Target, a DUF5658 domain-containing protein from the Patescibacteria group (possibly a single domain of it): MQVKKIARLGLLLSLKESYLFVRNSLGLAWHPFKTLAVLSREKDRSQQLLILGWPAYVLFLATLFTWAGRRLLATTPAWGMGAKLMFSLGILGFMAVGSYISYWWMRLWRSR

Starting design, an 81-residue minibinder: SEEQIDKLPILALIKAIKYFILSAKLLEAIEKFEEIKEKGGGGSKKEEEEAEEEIEKLFIELIEHHIETAINLFILPWQIP

The site was a largely helical, hydrophobic surface. Binder helix 1 ran from target Trp79 and Trp67 past Leu59 and Leu49 to the basic Arg45 and Lys43. Helix 2 returned along target Trp109, Trp105, Phe94 and Phe87. All structures here were modeled, so every effect on binding is a prediction and not a measurement. Each variant was built on the reference, the best design up to that point.

The first variant, F74L in helix 2, improved predicted binding. Binder Phe74 had rested against target Ser88, Ile91 and Leu92, and leucine kept the same partners. The smaller, aliphatic side chain may have fitted that surface more comfortably, though the contacts alone did not explain the gain. This variant became the reference.

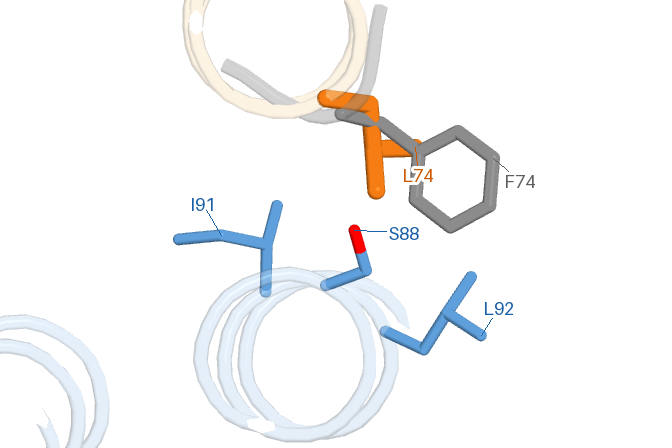
F74L beside target Ser88, Ile91 and Leu92, with the old side chain in gray, the new one in orange and target residues in blue. Throughout, dashed lines are the polar contacts of just the one model drawn; the text follows the consensus of the predictions, so the two can differ.

With E56K in helix 2, predicted binding was reduced. Binder Glu56 had formed a salt bridge with target Arg110 in the starting model, although in the reference it only grazed Arg110 and Trp109. Lysine made no lasting contact. Reversing the charge probably replaced a loose attraction to the arginine with repulsion, and the glutamate stayed.

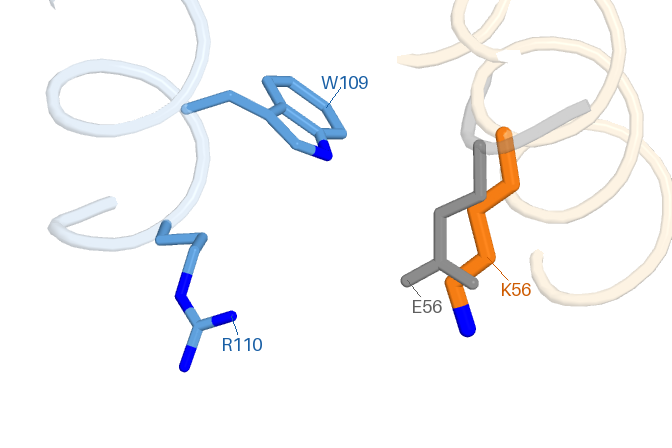
E56K with target Trp109 and Arg110.

F59I, also in helix 2, sharply reduced predicted binding. Binder Phe59 had lain against target Trp105, Met106 and Trp109, whereas isoleucine reached only the methionine. Elsewhere, binder Ala16 and Leu74 lost their contacts with target Leu59 and Leu92, respectively. The short, branched side chain apparently could not replace a broad ring spanning the tryptophans. Phe59 was retained.

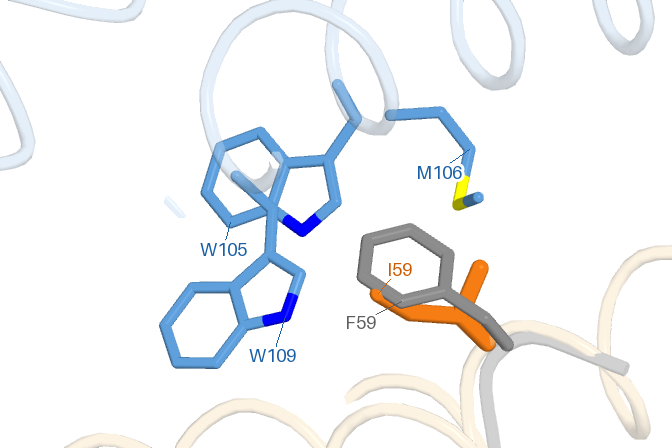
F59I with target Trp105, Met106 and Trp109.

Predicted binding was essentially unchanged by H66I. Binder His66, midway along helix 2, had contacted target Phe94, Met95 and Gly98 and hydrogen-bonded to the backbone of Met95 and Ser99. Isoleucine kept Phe94 and Gly98 but could not form those bonds. Either they contributed little, or new contacts such as binder Leu62 against target Trp105 offset their loss. The reference remained as it was.

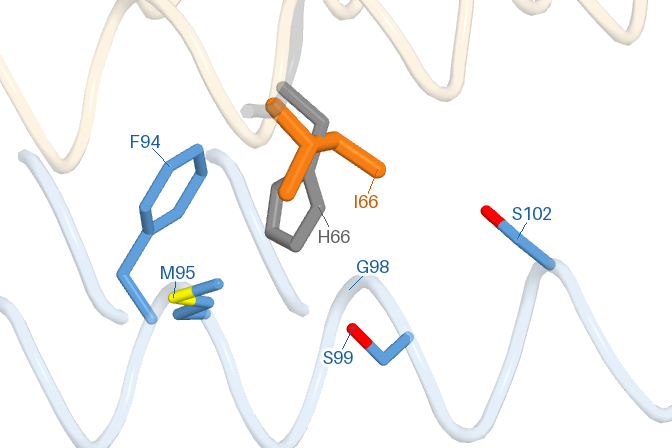
H66I with target Phe94, Met95, Gly98, Ser99 and Ser102.

A16K in helix 1 brought a large reduction in predicted binding. Binder Ala16 had sat against target Ala56 and Leu59, and lysine kept only Ala56. Neighboring contacts suffered too: binder Ala12 left target Thr63, and binder Phe20 left target Leu49. A long, charged side chain was probably hard to accommodate where the helices approached closely over a nonpolar surface. The mutation was dropped.

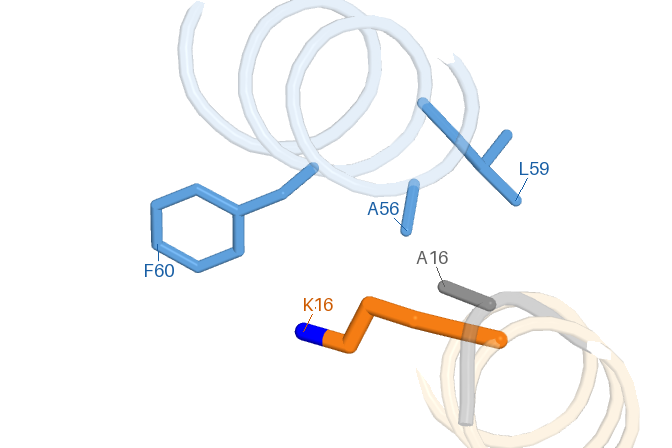
A16K with target Ala56, Leu59 and Phe60.

The next variant combined F59L and L74E, and predicted binding was reduced. Binder Leu59 only brushed target Trp105 and Met106 and lost Trp109. Binder Glu74 hydrogen-bonded to target Ser88 but gave up Ile91 and Leu92, trading hydrophobic packing for a charge beside nonpolar residues. Either mutation could have been responsible, although the weaker tryptophan contact echoed F59I. Neither was carried forward.

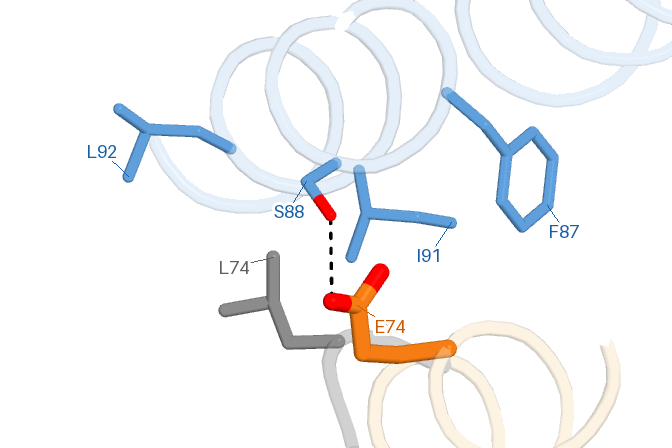
L74E with target Phe87, Ser88, Ile91 and Leu92.

F33M, toward the end of helix 1, reduced predicted binding. Both phenylalanine and methionine contacted target Trp109, so no lost partner accounted for the result. A rigid aromatic ring may have matched the tryptophan better than a flexible chain did. The reference kept Phe33.

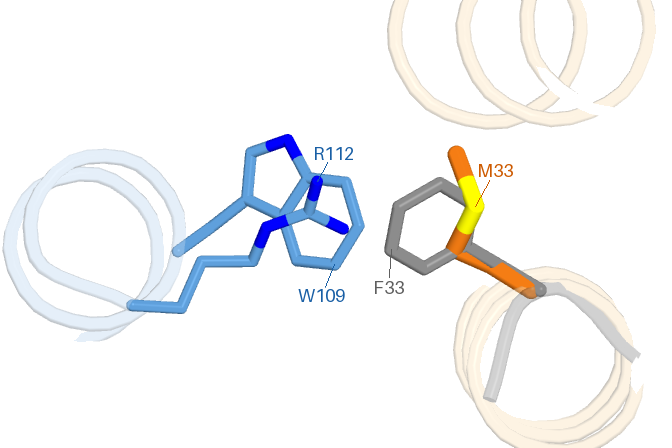
F33M with target Trp109 and Arg112.

Together, L13I and L76K improved predicted binding. In helix 1, binder Leu13 had packed against target Phe60, which isoleucine touched only lightly. In helix 2, neither Leu76 nor Lys76 made persistent contact with the target. The gains appeared elsewhere: binder Ile5 met target Trp67, binder Pro77 formed a backbone hydrogen bond to target Trp79, and binder Ile80 settled against that same tryptophan as binder Leu8 left it. This end of the binder may have shifted slightly, but the benefit could not be assigned to either mutation. Both entered the reference.

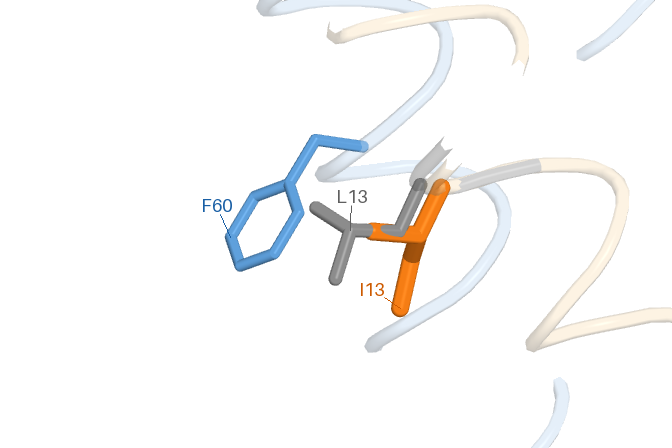
L13I with target Phe60.

Pairing F33Y with L73F reduced predicted binding by a wide margin. Binder Phe33 had contacted target Trp109 and Arg112, while Tyr33 held neither. In helix 2, binder Phe73 kept the partners of Leu73, namely target Leu59, Phe87 and Ile91. However, binder Ala16 lost target Leu59, and the backbone bond from binder Pro77 to target Trp79 disappeared. The larger ring at 73 might have crowded the interface, though this variant could not separate the two mutations. It was set aside.

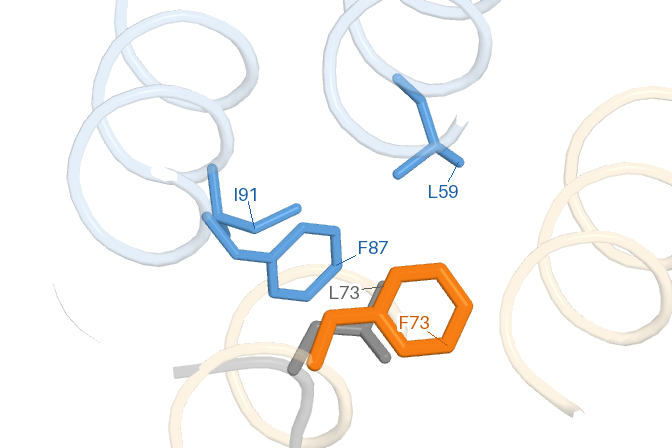
L73F with target Leu59, Phe87 and Ile91.

When P9F was paired with F33Y, predicted binding was improved. Binder Pro9, early in helix 1, had touched only target Trp67. Phenylalanine extended across target Thr63, Thr66, Trp67, Trp79 and Phe87, apparently filling an aromatic-rich hollow, and replacing proline may also have steadied the helix. Binder Leu8 gained target Trp79 and Phe87, although binder Leu73 lost Phe87.

This time binder Tyr33 kept target Trp109 and Arg112 and added a hydrogen bond to the arginine. Neither mutation was isolated, but tyrosine was evidently compatible with a better design, which cast more suspicion on L73F in the preceding variant. Phe9 and Tyr33 both joined the reference.

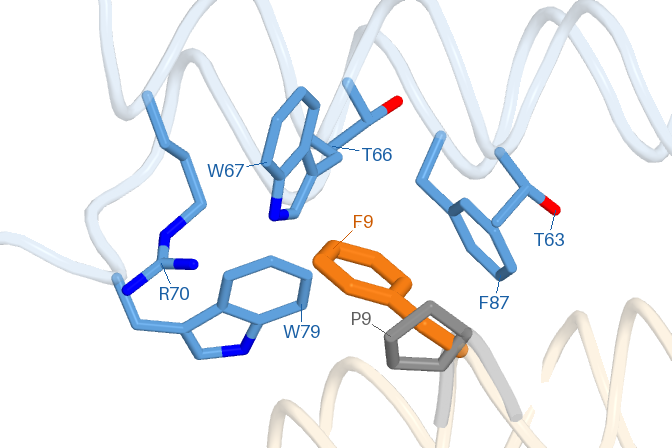
P9F with target Thr63, Thr66, Trp67, Arg70, Trp79 and Phe87.

H66E left predicted binding about the same. Binder Glu66 kept target Phe94 and Gly98, lost Met95, and hydrogen-bonded to both the side chain and the backbone of Ser99. Since isoleucine had also been tolerated, this position seemed able to use either nonpolar packing or polar contacts. His66 stayed in the reference.

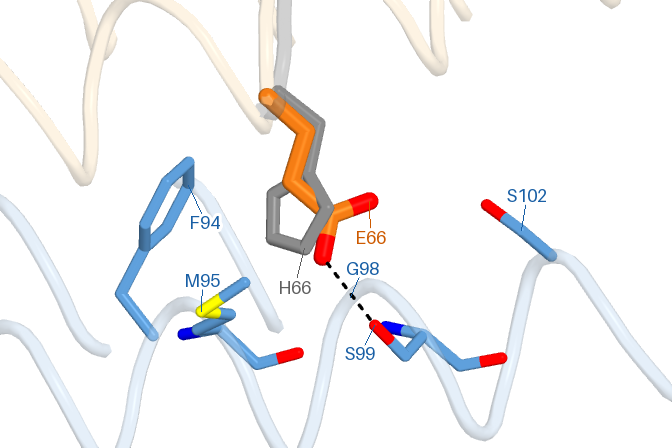
H66E with target Phe94, Met95, Gly98, Ser99 and Ser102.

For F9I with H66Q, predicted binding was reduced. Binder Ile9 kept target Thr63 and Trp67 but fell short of Thr66, Trp79 and Phe87, and binder Leu8 also lost Phe87. Binder Gln66 preserved the histidine's packing partners and hydrogen-bonded to target Ser99 in place of the former backbone bonds. Given the tolerance already seen at 66, losing the ring at 9 was the likelier cause. Neither mutation was kept.

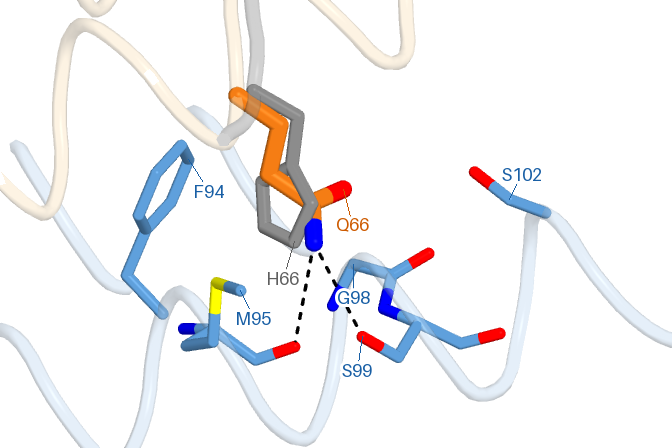
H66Q with target Phe94, Met95, Gly98, Ser99 and Ser102.

Y19D in helix 1 made little difference to predicted binding. Binder Tyr19 had lain against target Pro55, Ala56 and Phe94, all of which aspartate merely skimmed. Meanwhile binder Leu27 gained target Trp105, and binder His66 exchanged its backbone hydrogen bonds for one to target Ser102. Those adjustments may have compensated, or the tyrosine may have contributed less than its size suggested. The reference was retained.

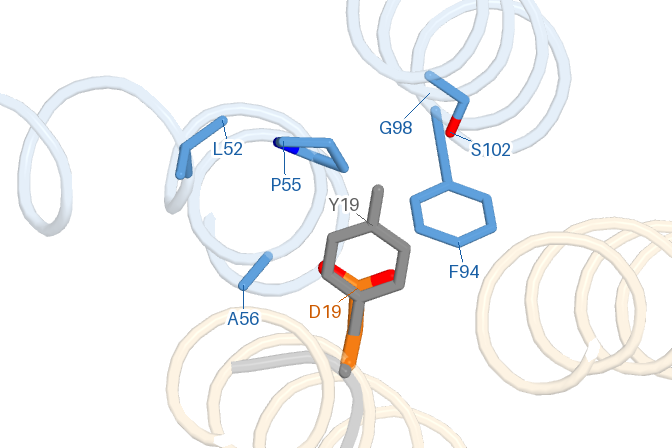
Y19D with target Leu52, Pro55, Ala56 and Phe94.

After P77I, near the end of helix 2, predicted binding was effectively unchanged. Like proline, binder Ile77 packed against target Trp79 and Phe87 and kept the backbone hydrogen bond to Trp79. It also reached target Lys84, while binder Leu74 lost target Leu92. The proline ring thus appeared unnecessary for these contacts, but replacing it offered no clear advantage, and Pro77 remained.

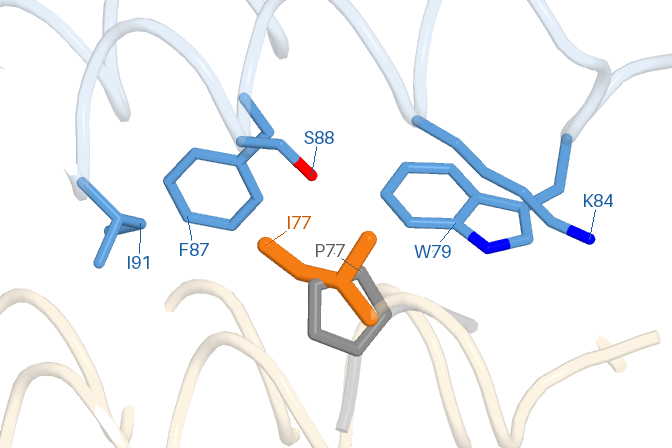
P77I with target Trp79, Lys84, Phe87, Ser88 and Ile91.

I55T in helix 2 likewise left predicted binding about level. Threonine, branched like isoleucine but smaller and more polar, still contacted target Trp109. Target Arg112 changed partners, leaving binder Tyr33 and Glu52 for a salt bridge with binder Glu34. This suggested that the arginine could be satisfied in more than one way. The mutation was not adopted.

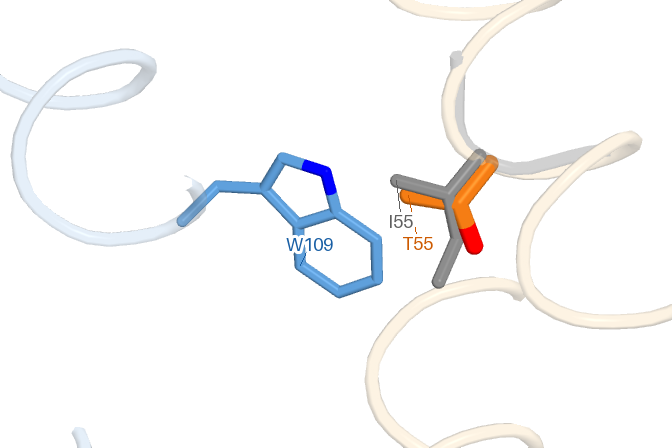
I55T with target Trp109.

The combination of F20L and A70V produced no clear change in predicted binding. In helix 1, binder Phe20 had covered target Leu49, Gly53 and Tyr57, whereas leucine contacted Gly53 and Ala56. In helix 2, binder Val70 kept the alanine's partners, target Phe94 and Met95. Both substitutions preserved nonpolar character and seemed tolerable, though opposing effects could have canceled. The reference stood.

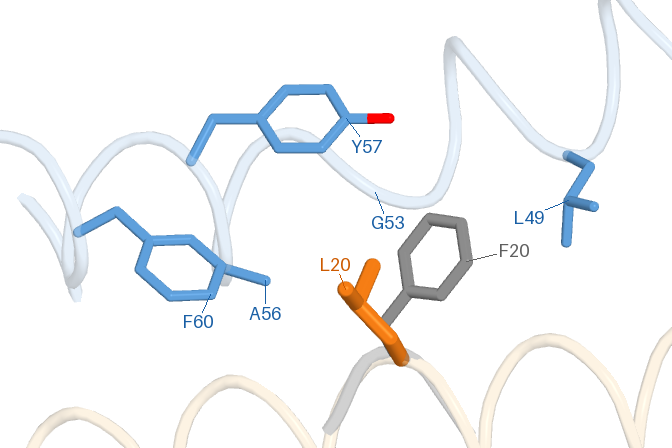
F20L with target Leu49, Gly53, Ala56, Tyr57 and Phe60.

Y19N together with P77L reduced predicted binding. Binder Asn19 kept target Pro55 and Ala56 and hydrogen-bonded to the backbone of Leu52, but lost Phe94. Binder Leu77 added target Lys84 and Ser88 to its packing yet lost the backbone bond to Trp79, which proline and isoleucine had both maintained. Binder Leu8 also left target Trp79. As aspartate had been tolerated at 19, disruption around Trp79 was a plausible cause, though it was not isolated. Both mutations were discarded.

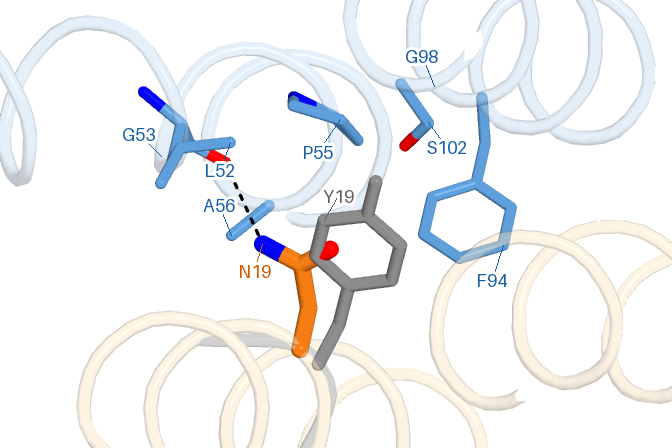
Y19N with target Leu52, Gly53, Pro55, Ala56 and Phe94.

The best design carried P9F, L13I, F33Y, F74L and L76K. Its predicted binding was greatly improved over the start, and its interface was modeled with confidence.

Final design: SEEQIDKLFILAIIKAIKYFILSAKLLEAIEKYEEIKEKGGGGSKKEEEEAEEEIEKLFIELIEHHIETAINLLIKPWQIP

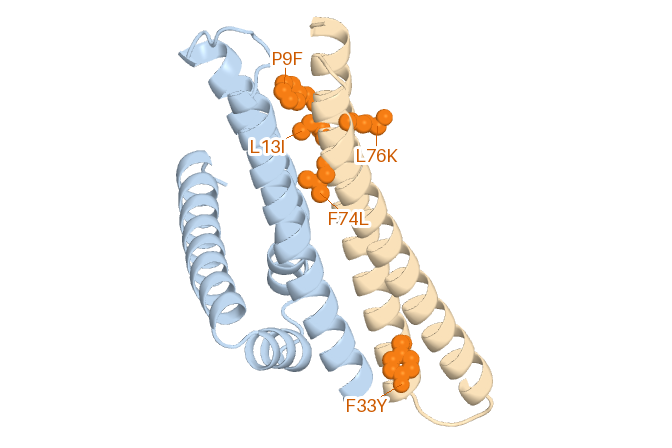
The final complex, with the target in pale blue, the binder in pale orange and the side chains that differ from the start as orange spheres.

Overall, the predictions favored aromatic side chains at both ends of a long hydrophobic interface. At one end, binder Phe9 filled the space among target Trp67, Trp79 and Phe87, with a backbone hydrogen bond from binder position 77 to Trp79 nearby. At the other, binder Phe59 spanned target Trp105 and Trp109, and phenylalanine or tyrosine at binder position 33 met Trp109. Between them, the favored residues were compact and nonpolar: binder Ala16 against target Ala56 and Leu59, and leucines at binder positions 73 and 74 beside target Ile91. Acidic residues, including binder Glu56 near target Arg110, suited the basic edge of the site.

Binder positions 19, 55, 66 and 77 each accepted at least one substitution with little predicted effect. The models argued against nonaromatic replacements at 33 and 59 and against lysine at 16 or 56. Less firmly, because these were tested only in pairs, they also disfavored isoleucine at 9, phenylalanine at 73, glutamate at 74 and leucine at 77.